User: What surface of the target, a DUF6894 domain-containing protein, does this nanobody cover?

Target sequence: MPRYFFNTRIGDELIVDPDGEDLRNPDRAWEVARQMILEVVKSEGTQPALLEAVIEVTDSDGEIVLEFPFTEALLDMPDQSATRH

Starting nanobody: QLQLQESGPGLVKPSETLSLTCTVSGGSVSSRGTFWGWIRQPPGKGLEWIGHIFSGGYPNYNPSLENRVTISVDTSKNQFSLKLSSVTAADTAVYYCARSPVLRPDMLSATVRGQGTLVTVSS

In silico complex, binder last:
Amino acid sequence: MPRYFFNTRIGDELIVDPDGEDLRNPDRAWEVARQMILEVVKSEGTQPALLEAVIEVTDSDGEIVLEFPFTEALLDMPDQSATRH
Amino acid sequence: QLQLQESGPGLVKPSETLSLTCTVSGGSVSSRGTFWGWIRQPPGKGLEWIGHIFSGGYPNYNPSLENRVTISVDTSKNQFSLKLSSVTAADTAVYYCARSPVLRPDMLSATVRGQGTLVTVSS
Repeated sequence: MPRYFFNTRIGDELIVDPDGEDLRNPDRAWEVARQMILEVVKSEGTQPALLEAVIEVTDSDGEIVLEFPFTEALLDMPDQSATRH
Repeated sequence: QLQLQESGPGLVKPSETLSLTCTVSGGSVSSRGTFWGWIRQPPGKGLEWIGHIFSGGYPNYNPSLENRVTISVDTSKNQFSLKLSSVTAADTAVYYCARSPVLRPDMLSATVRGQGTLVTVSS
């Protein structure tokens, strides 16, 4: 399986994922990135640095396969006061 | 390459404060999007998360320890520290400092950690 690395860009800083994940395809990488963001926000809240953060998912060659702004995952968060359809 | 090294006394008397320092090299303790934290392993037991501090943010502590733990950052020395007050024999453990990127918040699975330092609580 291909290995994907979930790096975080905050401003000019790139926080490199040292481990990566073996995932079937980029669609799985998208789902993993979304869940990573949601878990971080759940535990740490919406700190200002996180609101400007973007996940840069790279393959083993260092090529960016997707970019995922933290704010995009927040738009899909369930509304606990109402069910979205 | 990012490296972490624990330092501090290996022996602490009961009721006193355990104090450890982690020196960061090959990187900055001020780097945003990073958790700096402490874990420990009591003899014959599994790893236990003590707490962490998000770079430029607030500390989070293990609820079972939170009234005794302080984690702080010294940017001028590129270090972060642990203070655990009112220690007992139950606090005897190997203590590790660790770093996790924001997307890998689980300190117990951290790939960047110090070699560990044994702290014994004894009279």

Reply: The modelled site spans helices, strands and loops, mixing hydrophobic and acidic side chains. Every structure and effect described here comes from computational prediction, not measurement. Numbering is sequential along each chain and follows no antibody scheme.

User: The starting binder has no reliable pose, so no contacts to go on. Does changing serine 55 to glycine in CDR2 and serine 109 to lysine in CDR3 make it weaker?

Reply: Not weaker; predicted to be far stronger, in fact. This design becomes the incumbent, the best so far and the base for further substitutions. Neither new residue holds a steady target contact, so the contacts don't explain the gain.

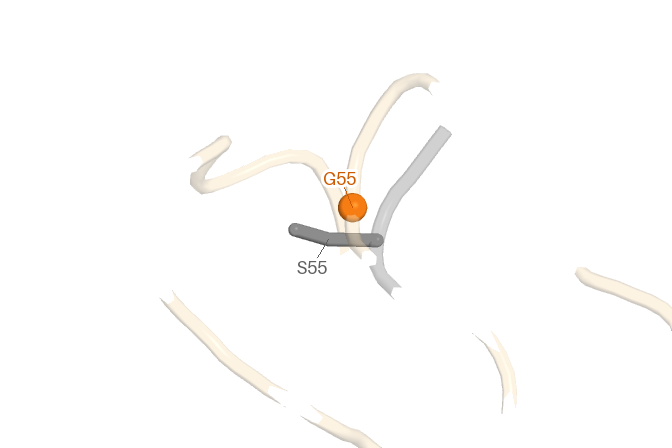
Serine 55 to glycine, with the old residue gray and the new orange; target residues, otherwise blue, are too distant to appear. These views use one predicted model apiece and draw its polar contacts as dashes; the text goes by what most predictions agree on, which may be fewer bonds.

User: In CDR2, Asn60 hydrogen-bonds to target Glu44. Could asparagine 60 to glutamine boost binding?

Reply: No, predicted binding stays about level, and the incumbent stands. The longer amide bonds to the backbone of target Ser43 instead. Meanwhile, target Glu13 trades a salt bridge with binder Arg32 for a hydrogen bond with binder Ser31. These exchanges may cancel out.

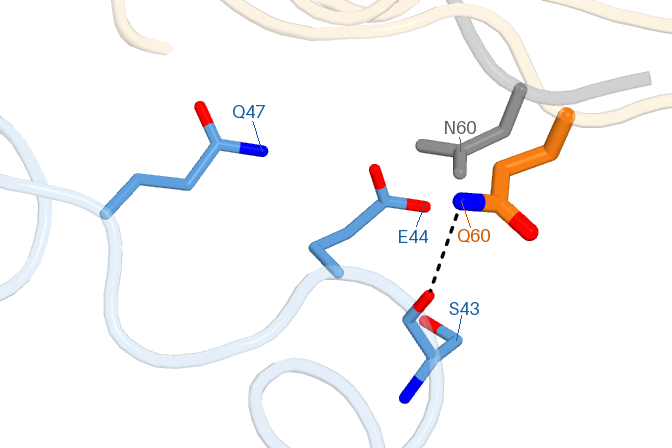
Asparagine 60 to glutamine, with target Ser43, Glu44 and Gln47.

User: Ser31 in CDR1 grazes target Glu13 and Ile15, while Leu103 in CDR3 nestles against target Phe6, Met36, Ile55 and Phe70. With serine 31 to glycine and leucine 103 to isoleucine, would binding suffer?

Reply: Yes, predicted binding suffers badly, and no reliable pose remains. Isoleucine branches nearer the backbone and may fit that hydrophobic cluster poorly, or glycine may loosen CDR1. This design cannot separate the two.

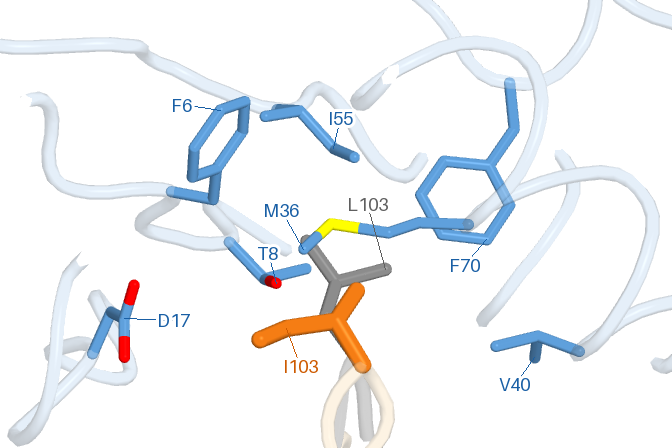
Leucine 103 to isoleucine, with target Phe6, Met36, Ile55 and Phe70.

User: Gly57 in CDR2 brushes target Gln47. Arg104 in CDR3 forms salt bridges with target Asp17 and Glu21 and a hydrogen bond to the target's Gly20 backbone. After glycine 57 to leucine and arginine 104 to serine, does binding go down?

Reply: Yes, it goes down sharply in the prediction, leaving the binder's placement uncertain. Serine lacks the charge and reach to engage that acidic loop, a plausible cause, though leucine's bulk may contribute.

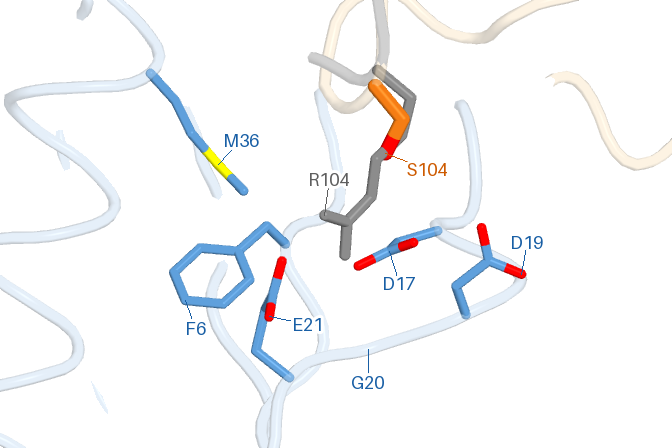
Arginine 104 to serine, overlaid on the incumbent's pose, with target Asp17, Gly20 and Glu21.

User: Is leucine 103 to glycine alone bad news, given that leucine's contacts with target Phe6, Met36, Ile55 and Phe70?

Reply: Yes, computed binding falls steeply, with no dependable pose. Glycine has no side chain to bury, which suggests the leucine serves as a hydrophobic anchor.

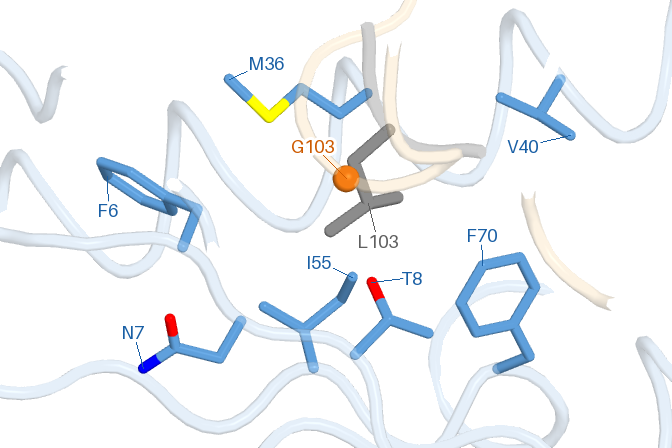
Leucine 103 to glycine, with target Phe6, Met36, Ile55 and Phe70.

User: Thr34 in CDR1 only skims target Ile15. Does threonine 34 to tyrosine make a weaker binder?

Reply: No, a stronger one is predicted, and it becomes the incumbent. Tyrosine rests against target Ile15, and its broad ring probably covers that side chain better. Binder Ser31 gains a hydrogen bond to target Glu13, while binder Arg32 releases target Glu13 and the Ile10 backbone.

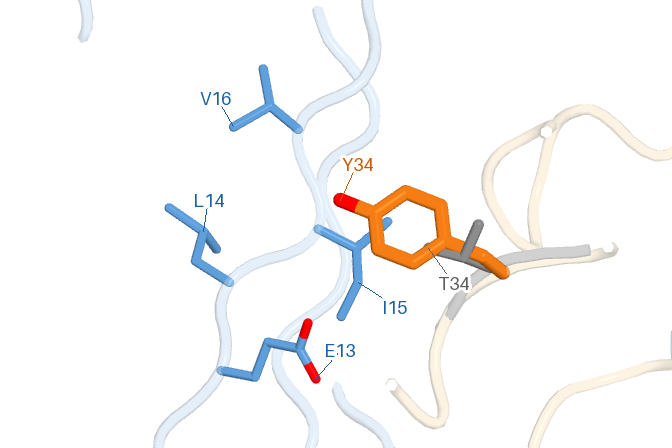
Threonine 34 to tyrosine, with target Glu13, Leu14, Ile15 and Val16.

User: In CDR3, Val102 lies against target Thr8, and Leu103 occupies the hydrophobic cluster. Could valine 102 to tyrosine with leucine 103 to isoleucine boost binding?

Reply: No, it is expected to reduce binding greatly, and no convincing pose emerges. Tyrosine may be too large, or isoleucine the wrong shape. Both designs containing this isoleucine fare poorly, but neither tests it alone.

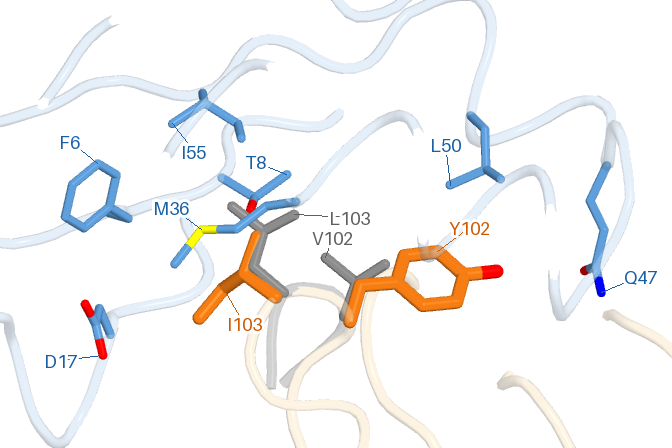
Valine 102 to tyrosine and leucine 103 to isoleucine, with target Phe6, Thr8, Met36 and Ile55.

User: Binder Tyr34 now covers target Ile15. With tyrosine 34 to methionine, would binding suffer?

Reply: Yes, modelled binding suffers heavily. Methionine still meets target Ile15, binder Arg32 regains its bond to the target's Ile10 backbone, and binder Arg104 loses a salt bridge that the incumbent makes with target Asp19. A rigid ring may support this interface better than a flexible chain, though the contacts hardly explain so large a drop.

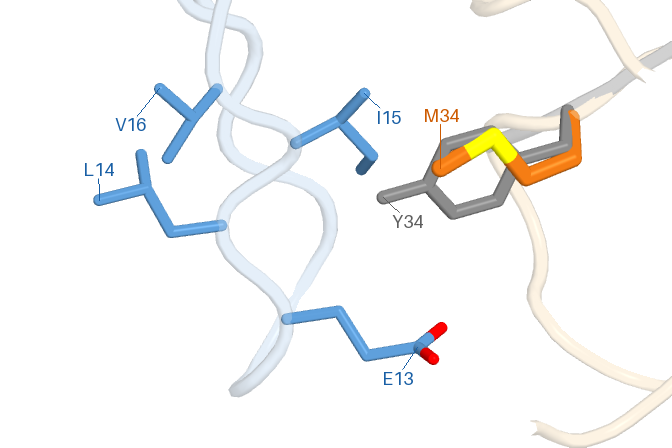
Tyrosine 34 to methionine, with target Glu13, Ile15 and Val16.

User: The incumbent's Arg104 pairs with target Asp17, Asp19 and Glu21. After arginine 104 to lysine, does binding go down?

Reply: Yes, predicted binding goes down. Lysine keeps both aspartates but loses target Glu21, while binder Phe54 picks up target Ala49. Charge alone seems insufficient: arginine's broad guanidinium group can probably span more of the loop than lysine's single amine.

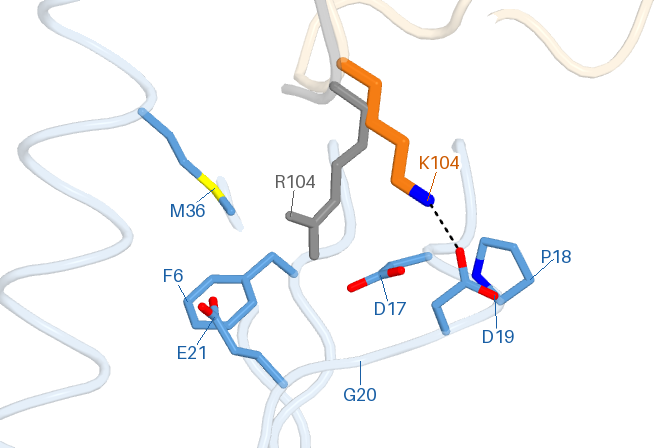
Arginine 104 to lysine, with target Asp17, Asp19 and Glu21.

User: Gly33 in CDR1 lightly contacts target Ile10, Glu13 and Ile15, and Pro101 in CDR3 leans on target Pro18. Is glycine 33 to phenylalanine with proline 101 to tyrosine bad news?

Reply: Yes, computed binding weakens. Phe33 lies against target Thr8, Ile10, Glu13 and Ile15. Tyr101 hydrogen-bonds to target Thr8 and the Phe6 backbone, and meets target Ile15, Asp17 and Pro18. However, binder Ser31 and Tyr34 lose their holds on target Glu13 and Ile15, so the new rings may displace more useful contacts.

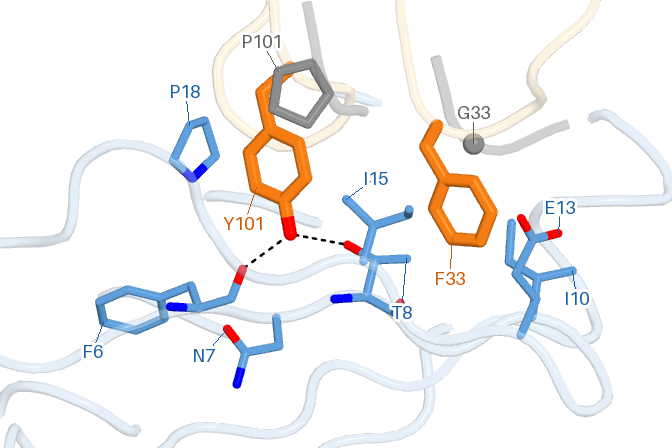
Glycine 33 to phenylalanine and proline 101 to tyrosine, with target Thr8, Ile10, Ile15 and Pro18.

User: The incumbent still has Tyr34 on target Ile15 and Pro101 on target Pro18. Do tyrosine 34 to phenylalanine and proline 101 to histidine make it weaker?

Reply: Yes, far weaker by prediction. Phenylalanine retains target Ile15, but histidine only grazes target Ile15 and Val16. Contacts appear elsewhere with target Val40, Gln47 and Ala49, while binder Arg104 loses target Asp19. Proline's hold on loop shape, tyrosine's hydroxyl or both could matter.

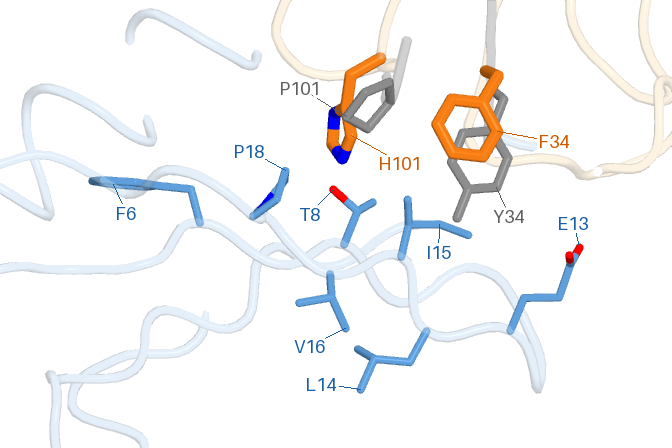
Tyrosine 34 to phenylalanine and proline 101 to histidine, with target Ile15, Val16 and Pro18.

User: In CDR2, Gly56 has no lasting target contact, and Tyr58 just brushes target Glu44 and Gln47. Could glycine 56 to serine with tyrosine 58 to histidine boost binding?

Reply: Yes, a boost is predicted, and both substitutions enter the incumbent. Serine skims target Gln47, and histidine makes no steady contact. Binder Phe54 now also rests on target Glu44, although binder Arg104 gives up target Asp19. The benefit may be indirect, through how CDR2 sits, and neither substitution can be credited alone.

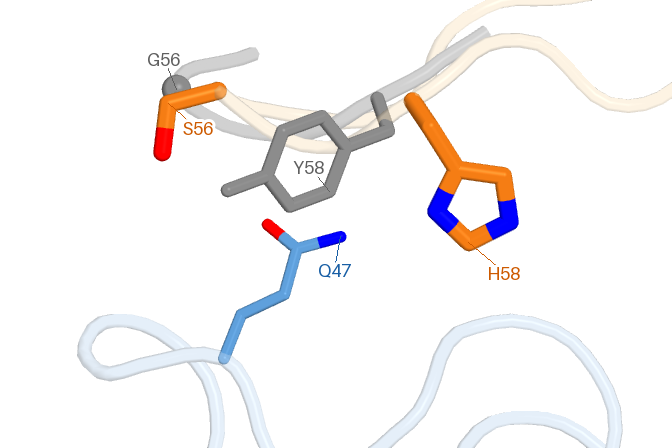
Glycine 56 to serine and tyrosine 58 to histidine, with target Gln47.

User: Phe54 in CDR2 contacts target Glu44, Gln47 and Leu50, with its backbone hydrogen-bonded to that glutamine. Pro105 in CDR3 scarcely reaches target Glu39. With phenylalanine 54 to histidine and proline 105 to lysine, would binding suffer?

Reply: Yes, expected binding suffers severely. Histidine keeps only target Leu50, while lysine bonds to target Ser43 and lies along Glu44. CDR1 gains contacts with target Ile10 and Glu13, but binder Val102 leaves target Thr8, and binder Arg104 loses its bond to target Gly20 and its packing against Glu21. A smaller, polar ring and a loosened CDR3 could each contribute.

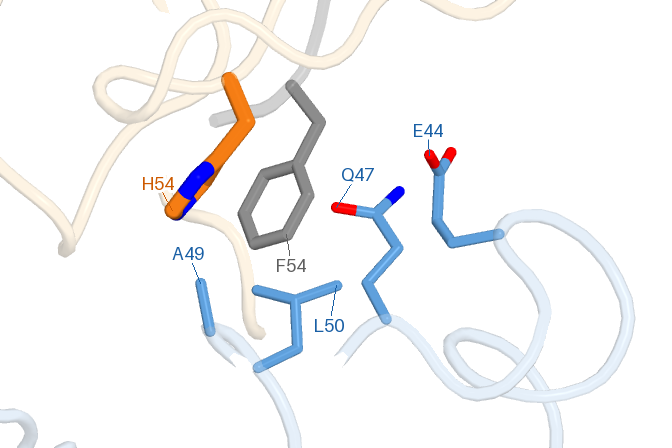
Phenylalanine 54 to histidine, with target Glu44, Gln47, Ala49 and Leu50.

User: Arg32 in CDR1 now touches target Ala49 and forms a salt bridge with target Glu52. Binder Leu103 sits against target Phe6, Met36 and Ile55. Is arginine 32 to valine with leucine 103 to glutamate bad news?

Reply: Yes, very bad for predicted binding, with no trustworthy pose. Burying glutamate among hydrophobic residues near an acidic loop is probably costly, and valine cannot keep the salt bridge.

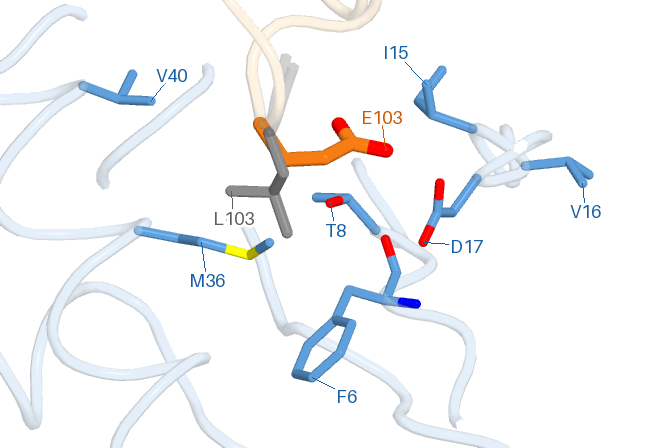
Leucine 103 to glutamate, overlaid on the incumbent's pose, with target Phe6, Asp17 and Met36.

User: Binder Gly55 grazes target Gln47, and binder Arg104 grips target Asp17, Gly20 and Glu21. After glycine 55 to leucine and arginine 104 to asparagine, does binding go down?

Reply: Yes, modelled binding goes far down, and the binder docks differently. Leucine now lies on target Asp17 and Pro18, while asparagine merely brushes target Gln47. Losing the charged anchor, crowding the glycine position or both may disfavor the earlier arrangement.

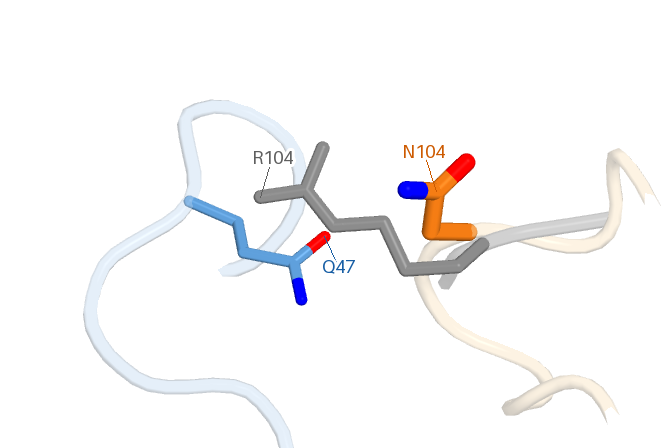
Arginine 104 to asparagine, with the incumbent overlaid on the new pose beside target Gln47.

User: Binder Ser31 hydrogen-bonds to target Glu13, and binder Val102 fits against target Thr8 and Val40. Could serine 31 to leucine with valine 102 to proline boost binding?

Reply: No, predicted binding drops greatly, and the pose becomes unreliable. Leucine lacks serine's hydroxyl, and proline may distort the backbone beside binder Leu103.

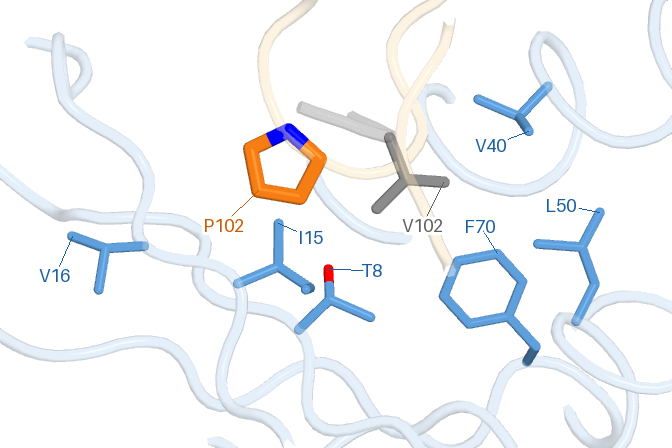
Valine 102 to proline, overlaid on the incumbent's pose, with target Thr8 and Val40.

User: Which design ranks best overall?

Reply: The incumbent, carrying threonine 34 to tyrosine, serine 55 to glycine, glycine 56 to serine, tyrosine 58 to histidine and serine 109 to lysine. It is predicted to bind far better than the start, with moderate confidence in its interface.

Its sequence: QLQLQESGPGLVKPSETLSLTCTVSGGSVSSRGYFWGWIRQPPGKGLEWIGHIFGSGHPNYNPSLENRVTISVDTSKNQFSLKLSSVTAADTAVYYCARSPVLRPDMLKATVRGQGTLVTVSS

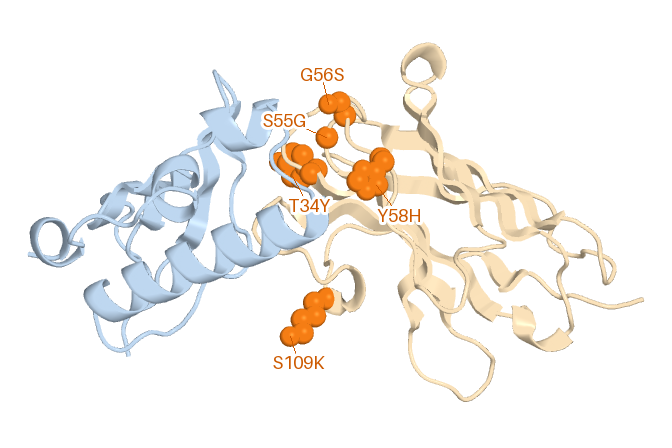
The final complex, target pale blue and binder pale orange, with side chains that differ from the start as orange spheres.

User: What does this target want from a binder?

Reply: The predictions favor neighboring anchors in CDR3: leucine at 103 against target Phe6, Met36 and Ile55, and arginine at 104 across target Asp17, Gly20 and Glu21. In CDR1, they favor tyrosine at 34 over target Ile15. Single substitutions support all three.

Less certainly, since the evidence comes from paired substitutions, they favor a compact Val102 against target Thr8 and Val40, an aromatic Phe54 against target Glu44, Gln47 and Leu50, glycine at binder position 55, and prolines at 101 and 105. Polar contacts complete the modelled interface: binder Ser31 with target Glu13, binder Arg32 with target Glu52, and binder His52 and Asn60 with target Glu44.

They disfavor stripping the leucine anchor, replacing the arginine even with lysine, and adding bulky rings that gain contacts at the expense of existing ones.